Q: This site on a clostridial calycin mixes greasy side chains, mostly on β-strands, with acidic and other polar groups. How can a nanobody cover the former without burying the latter unpaired?

The target is: MEVKINIQTIQYNEYGERNVIKVKATGTLYEKKDNTYVLYKEKEDGKETTTSIKIESNKVTIKRFGEINSTMIFKTNQTINSNYATPQGMFVVETKTTKLNIENKEDIIIDIDYDIQIMDMFRGRNIIKINIYNYSV

The starting nanobody, numbered sequentially like the target, is: QVQLVESGGGLVQPGGSLRLSCAASGFTFSENTMNWYRQVPGQGLEWVTSISLGGNAKYADSVKGRFTVSRDNPKSTVSLQMNSLKPEDTGVYYCMALGTYAFVEMHWGQGTQVTVSS

The two are predicted to dock like this:
């Protein structure tokens, strides 16, 4: 099923500096077993990245495939360490989800509040709202 | 296209200074934490410094007090002033742009050689 995806991230770093990033995409929603999956593609510099959002009852997994391969896992009050592999080396990404809200009805609304740390170079907090919806024909 | 191009490397005597520059294009520079890493001979990649969107800097202990990172968002450039250079600072210095909003993204330059030799 074709869907539209709107993602807003409000980011705060350790200095209190605030940034807001918005993403709009069109993708595909499908259900497998008791899980909902949303896939969308982005092209940049002729290179394609596919994003997969796996939605469970109390857990969201976001994977990216292409020139950048990453996995982020969000589950309330869980600290997850993930490896981000590059030709230059392996980087550890630590996330701690403090709030996860999932509304999975006609529209899918996901709210994620989490802390993130990437090695010694970055520490911050992200507030993500994901809206996934279809349009009437 | 996303590009990061480092410049300003060279050969310098111990105690000398160099200024590295990194020119960025093809992405929203002001939304990225900017970083300097170095590849030291016989060692892995080493973090040197990071500078936030608003210009707040962090430094590895080995360079604190000697190195100063700065950024010019209108010009999409980040610079590294390296003073009191030591032979241990020898390596290839890489500029890296870090995006962390919804997903982690890293964009790397080709590197510039810094050689500190007596």
């Amino acid at each position: 099923m074709e869907v539209k995806i709107n993602i807003q991230t409000i980011q705060y770093n350790e200095y209190g500096e605030r940034n807001v990033i918005k993403v709009k995409a069109t993708g595909t929603l499908y259900e497998k077993k008791d899980n909902t999956y949303v896939l969308y593609k982005e092209k940049e510099d002729g290179k394609e990245t596919t994003t997969s959002i796996k939605i469970e009852s109390n857990k969201v997994t976001i994977k990216r495939f292409g020139e950048i391969n990453s996995t982020m896992i969000f589950k309330t009050n869980q600290t997850i360490n993930s490896n981000y592999a590059t030709p230059q080396g392996m980087f550890v990404v630590e996330t701690k989800t403090t709030k996860l809200n999932i509304e999975n009805k006609e529209d899918i609304i996901i709210d994620i509040d989490y802390d993130i740390q990437i090695m010694d170079m970055f520490r911050g907090r992200n507030i993500i709202k994901i809206n996934i919806y279809n349009y009437s024909v | 296209q996303v590009q990061l191009v480092e410049s300003g490397g060279g050969l310098v005597q111990p105690g000398g200074s160099l200024r590295l520059s990194c020119a960025a294009s093809g992405f929203t520079f002001s939304e990225n934490t900017m970083n300097w890493y170095r590849q030291v001979p016989g060692q892995g990649l080493e973090w040197v410094t990071s500078i936030s969107l608003g210009g707040n800097a962090k430094y590895a202990d080995s360079v604190k007090g000697r190195f100063t990172v700065s950024r010019d968002n209108p010009k999409s450039t980040v610079s590294l002033q390296m003073n009191s250079l030591k032979p241990e600072d020898t390596g290839v210095y890489y500029c890296m742009a870090l995006g962390t909003y919804a997903f982690v993204e890293m964009h790397w330059g080709q590197g510039t050689q810094v050689t500190v030799s007596s």

A: Comparing mutants offers clues. The structures and the effect of each edit are inferred by computation, not measured.

Q: What about the nanobody edits p.Asn35Lys in CDR1 and p.Thr100Gln in CDR3?

A: Asn35 rests against target Met121, while Thr100 hydrogen-bonds to target Gln11 and Asn126 and touches Ile118 and Phe122. The mutant scores below the starting design, which is retained. The pose shifts: Lys35 forms a salt bridge with target Glu14, but Gln100 only grazes target Ile21. Losing the threonine's contacts may outweigh the new bridge.

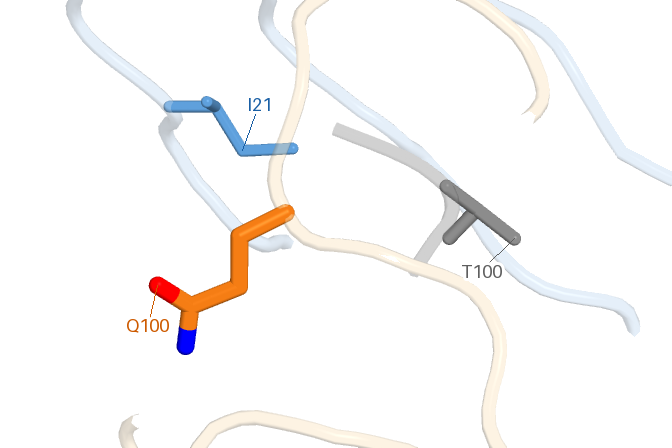
The p.Thr100Gln edit near target Ile21, with the old binder laid onto the new pose: old side chain gray, new orange, target blue. Here and below, any dashes link polar atoms that lie close in one sampled model; a bond that most other predictions lack is treated as absent in the text.

Q: And p.Tyr101Ser with p.Phe103Leu, both in CDR3?

A: Tyr101 contacts target Thr9, Ile21 and Asn126, and Phe103 meets target Thr51, Ile62 and Arg64. The pair is predicted to be harmless but is not adopted. Ser101 keeps target Thr9 and Leu103 keeps target Arg64, so neither ring seems essential.

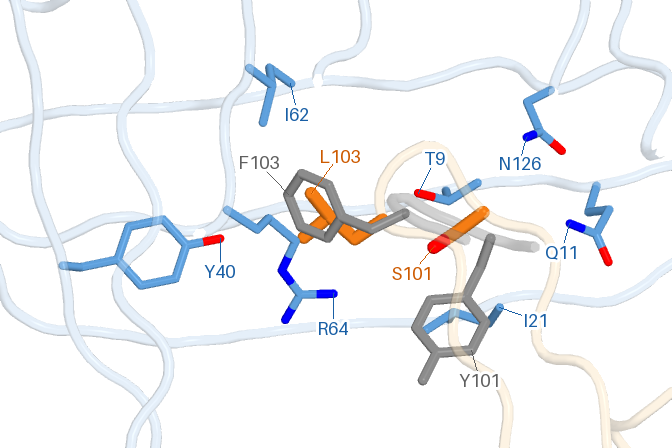
The p.Tyr101Ser and p.Phe103Leu edits with target Thr9, Ile21, Ile62 and Arg64.

Q: What do p.Gly54Asp in CDR2 and p.Leu98Pro in CDR3 do?

A: Gly54's backbone hydrogen-bonds to target Glu17, and Leu98 nestles against target Ile118, Met121 and Phe122. This mutant is expected to be a far weaker binder and is dropped. No reliable pose emerges. Aspartate might repel the glutamate, or proline might distort the loop and remove hydrophobic contact.

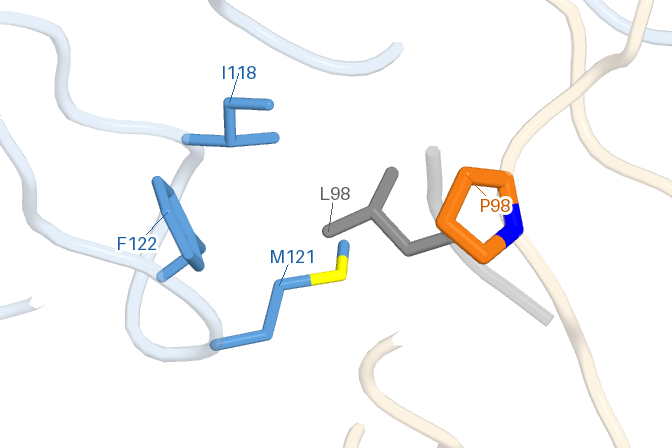
The p.Leu98Pro edit, laid onto the earlier pose, beside target Ile118, Met121 and Phe122.

Q: How about p.Ala102Phe and p.Glu105Arg in CDR3?

A: Ala102 scarcely reaches target Thr9, Met72, Tyr114 and Ile128, while Glu105 forms a salt bridge with target Arg64. The mutant scores above the start and becomes the best design so far. Phe102 settles among target Ile7, Ile62, Ile128 and Ile130, plausibly filling a hydrophobic pocket. Arg105 pairs with target Glu44, though close to the target's like-charged Arg64. Either edit could contribute.

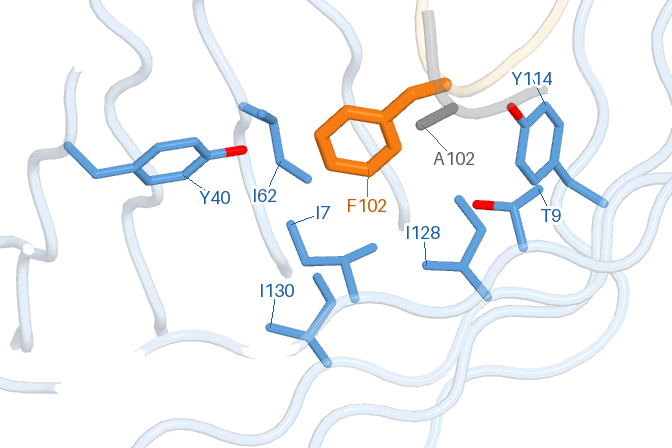
The p.Ala102Phe edit with target Ile7, Ile62, Ile128 and Ile130.

Q: What follows from p.Phe27Ser in CDR1 and p.Val104Leu in CDR3?

A: Phe27 only brushes target Asp45, whereas Val104 sits against target Tyr84, Val93 and Ile118. The pair is predicted to be harmful and is set aside. Ser27 remains peripheral, and Leu104 loses target Val93, so the longer side chain may fit less well.

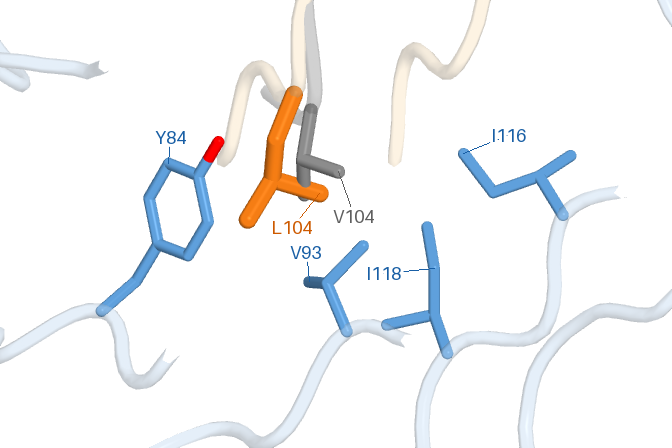
The p.Val104Leu edit with target Tyr84, Val93 and Ile118.

Q: And p.Thr100Val with p.Phe102Ala?

A: Thr100 bonds to target Gln11 and Asn126, and Phe102 occupies the isoleucine pocket. The mutant scores about level with the best design so far, which stays. Ala102 largely vacates the pocket, while Val100 keeps a backbone bond to target Gln11 and touches Ile116, Ile118 and Phe122. Hydrophobic contact gained at one position may offset that lost at the other.

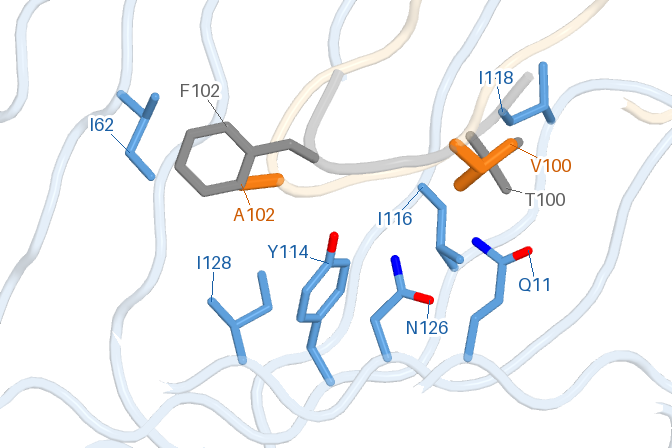
The p.Thr100Val and p.Phe102Ala edits with target Gln11, Ile62, Ile116 and Ile128.

Q: What about p.Phe103Asn and p.Met106Glu in CDR3?

A: Phe103 lies against target Ile62, Arg64 and Met72, and Met106 against target Tyr84 and Phe91. The mutant is expected to be a weaker binder and is discarded. Asn103 now meets target Ser70, Met72 and Tyr84, and Glu106 meets target Thr86 and Phe91. Polar groups probably pay for shedding water on these largely greasy surfaces.

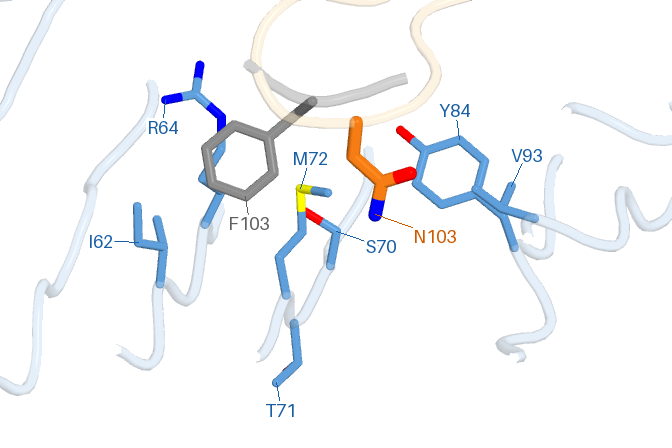
The p.Phe103Asn edit with target Ile62, Arg64, Ser70, Met72 and Tyr84.

Q: How do p.Asn35Thr and p.Tyr101Phe fare?

A: Asn35 by now only skims target Met121, and Tyr101 touches target Thr9, Ile21 and Val23. Together the edits are predicted to be helpful, and both carry forward. Thr35 presses against target Met121, whose backbone gains a hydrogen bond from binder Ser50. Phe101 spreads over target Thr9, Gln11, Asn19 and Ile21. A snugger fit around the methionine may matter, as may the repositioned ring.

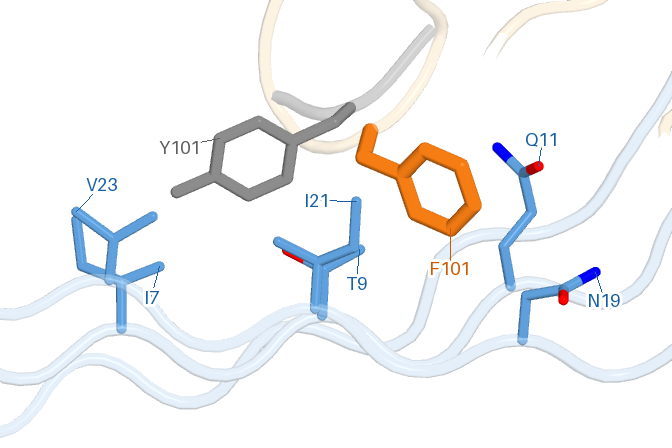
The p.Tyr101Phe edit with target Thr9, Gln11, Asn19 and Ile21.

Q: And p.Gly54Ser with p.Ala57Ser, in CDR2?

A: Gly54 has its backbone bond to target Glu17, and Ala57 hardly contacts target Tyr15. The pair is predicted to be harmless, though it is not kept. Ser54 trades the bond for simple contact and Ser57 stays marginal, which may be why little changes.

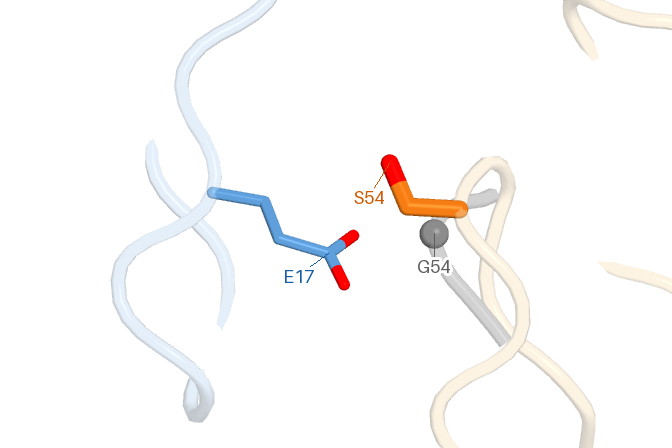
The p.Gly54Ser edit beside target Glu17.

Q: What happens with the reversions p.Phe101Tyr and p.Phe102Ala?

A: Phe101 covers the strands around target Thr9 and Ile21, and Phe102 sits in the isoleucine pocket. The mutant scores below the best design so far, so both phenylalanines stay. Tyr101 touches target Ile21, and the edited residues make backbone bonds to target Asn126 and Tyr114. Those bonds apparently cannot replace the lost packing.

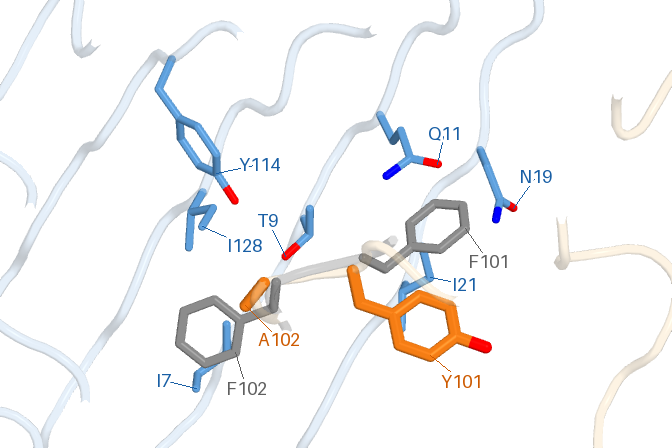
The p.Phe101Tyr and p.Phe102Ala edits with target Ile7, Thr9, Ile21 and Tyr114.

Q: What if p.Phe102Ala comes with p.Arg105Glu?

A: Phe102 touches the target's isoleucines, and Arg105 pairs with target Glu44. This mutant is expected to be a weaker binder and is not kept. Ala102 retains only target Ile7, while Glu105 regains the bridge to target Arg64. Since one salt bridge replaces another, the emptied pocket is a plausible cause, although it is not isolated.

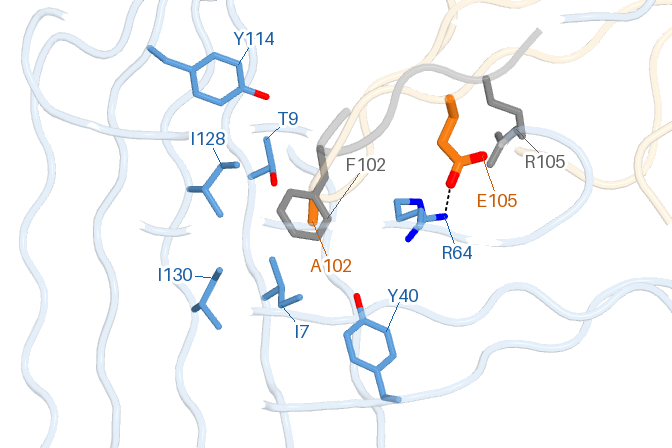
The p.Phe102Ala and p.Arg105Glu edits with target Ile7, Arg64, Ile128 and Ile130.

Q: How about p.Glu31Tyr in CDR1 with p.Ala57Met?

A: Glu31 leans on target Ile21, and Ala57 grazes target Tyr15. The pair is predicted to be harmful and is dropped. Tyr31 adds target Asn19 and Met57 adds little, but binder Thr35, Trp47 and Ser50 each lose an interaction with target Met121. That loosening may be the cost.

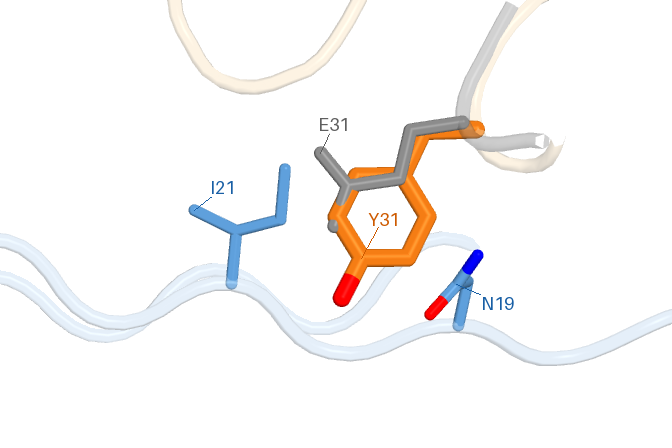
The p.Glu31Tyr edit with target Asn19 and Ile21.

Q: And p.Ser50Pro in CDR2 with p.Thr100Ile?

A: Ser50 hydrogen-bonds to the backbone of target Met121, and Thr100 to target Gln11 and Asn126. The mutant scores below the best design so far, which stands. Pro50 still touches the methionine but cannot donate a hydrogen bond. Ile100 makes the same contacts that valine did, so suspicion leans toward the proline, though isoleucine's extra bulk could count.

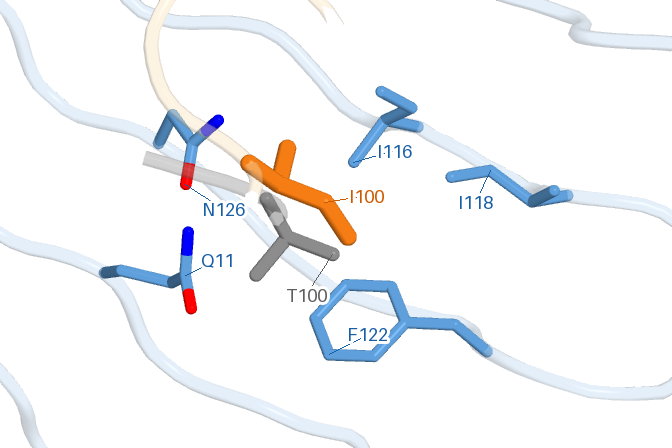
The p.Thr100Ile edit with target Gln11, Ile116, Ile118 and Phe122.

Q: What about p.Gly54Ser with p.Gly99Trp, the latter in CDR3?

A: Gly54 bonds to target Glu17, while Gly99 has no consistent partner. The mutant is expected to be a stronger binder and becomes the best design so far. Ser54 rests on target Glu17, and Trp99 merely brushes target Ile21. Binder Val2 and Phe101 gain backbone bonds to target Asp45 and Thr9, respectively. The earlier Ser54 mutant made little difference, which hints at tryptophan, but its own contacts do not explain the gain.

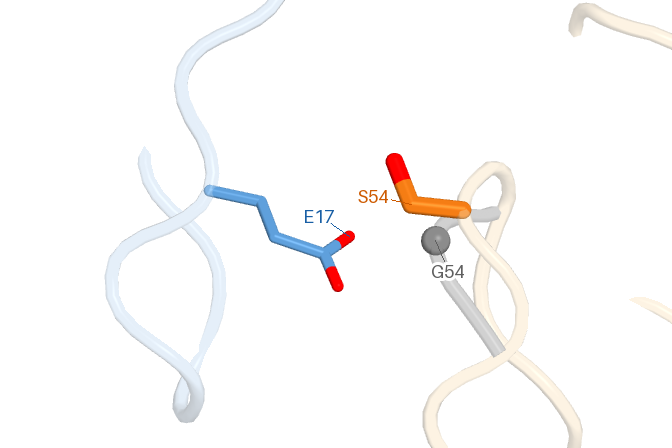
The p.Gly54Ser edit next to target Glu17.

Q: What do p.Thr100Tyr and p.Val104Ile do?

A: Thr100 engages target Gln11, Asn126 and Phe122, and Val104 meets target Tyr84, Val93 and Ile118. The mutant scores far below the best design so far and is rejected. Tyr100 loses the side-chain bond to target Gln11 and the backbone bond to Asn126, while Ile104 keeps valine's neighbours. Both positions may have little room, though the contacts hardly explain so large a drop.

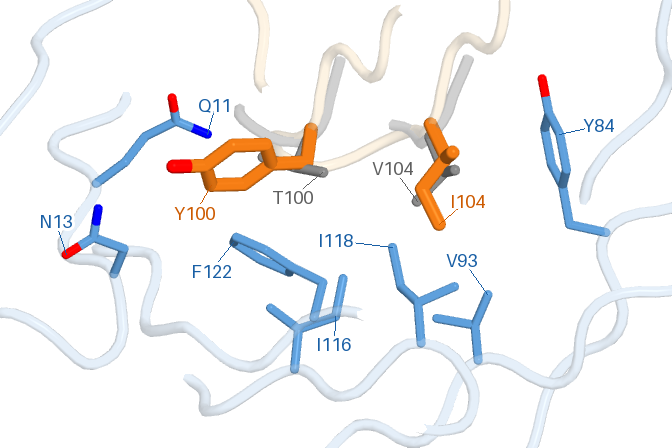
The p.Thr100Tyr and p.Val104Ile edits with target Gln11, Tyr84, Val93 and Phe122.

Q: And p.Phe103Glu with p.Arg105Trp?

A: Phe103 lies along target Arg64, and Arg105 bridges to target Glu44. The pair is predicted to be harmful and is left out. Glu103 still touches target Arg64 but approaches the like-charged Glu42, while Trp105 gives up the bridge to rest on target Thr49 and Arg64. Repulsion and the lost charge pair could both contribute.

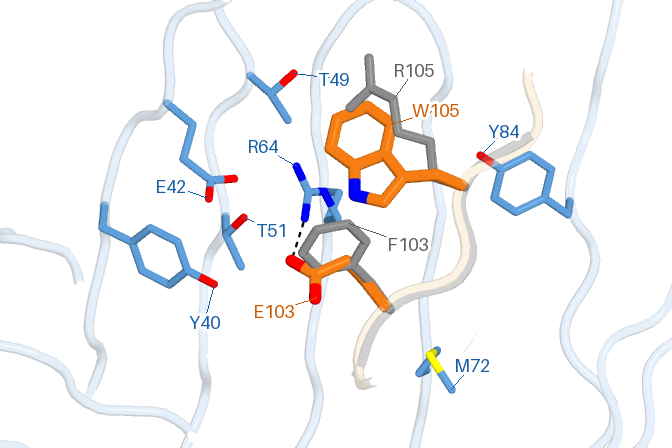
The p.Phe103Glu and p.Arg105Trp edits with target Glu42, Thr49 and Arg64.

Q: Which design comes out best overall?

A: It carries p.Asn35Thr, p.Gly54Ser, p.Gly99Trp, p.Tyr101Phe, p.Ala102Phe and p.Glu105Arg. Its interface is confidently modelled, and it is expected to be a far stronger binder than the start.

Its sequence is: QVQLVESGGGLVQPGGSLRLSCAASGFTFSENTMTWYRQVPGQGLEWVTSISLSGNAKYADSVKGRFTVSRDNPKSTVSLQMNSLKPEDTGVYYCMALWTFFFVRMHWGQGTQVTVSS

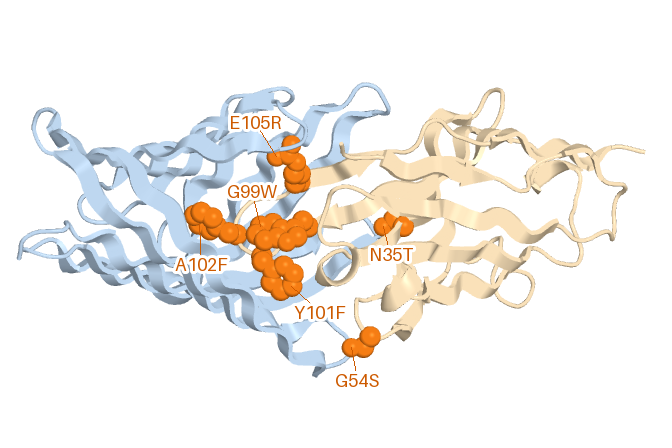
The whole final complex, target pale blue and binder pale orange, with side chains that differ from the start as orange spheres.

Q: So what does this target want from a binder?

A: The edits came in pairs, so lessons about single positions are tentative. The predictions favor a largely hydrophobic CDR3, with Phe102 in the target's isoleucine pocket, Phe101 across its strands, a nonpolar residue at 103, and Leu98 and Met106 against its aromatic patches. They favor compact side chains at binder positions 100 and 104, such as threonine and valine, and a salt bridge from Arg105 to target Glu44. Trp99 accompanies a gain without a clear role.

Outside CDR3, the favored design surrounds target Met121 with binder Thr35, Tyr37, Trp47 and Ser50, and lays framework Leu45 and Trp108 against target Gln88 and Phe91. Binder Ser52 and Asn56 hydrogen-bond to target Glu17, and binder Lys58 pairs with target Glu14. In the binder, the predictions argue against extra bulk at 100 and 104, polar or acidic replacements at 103 and 106, and proline at 50 or 98.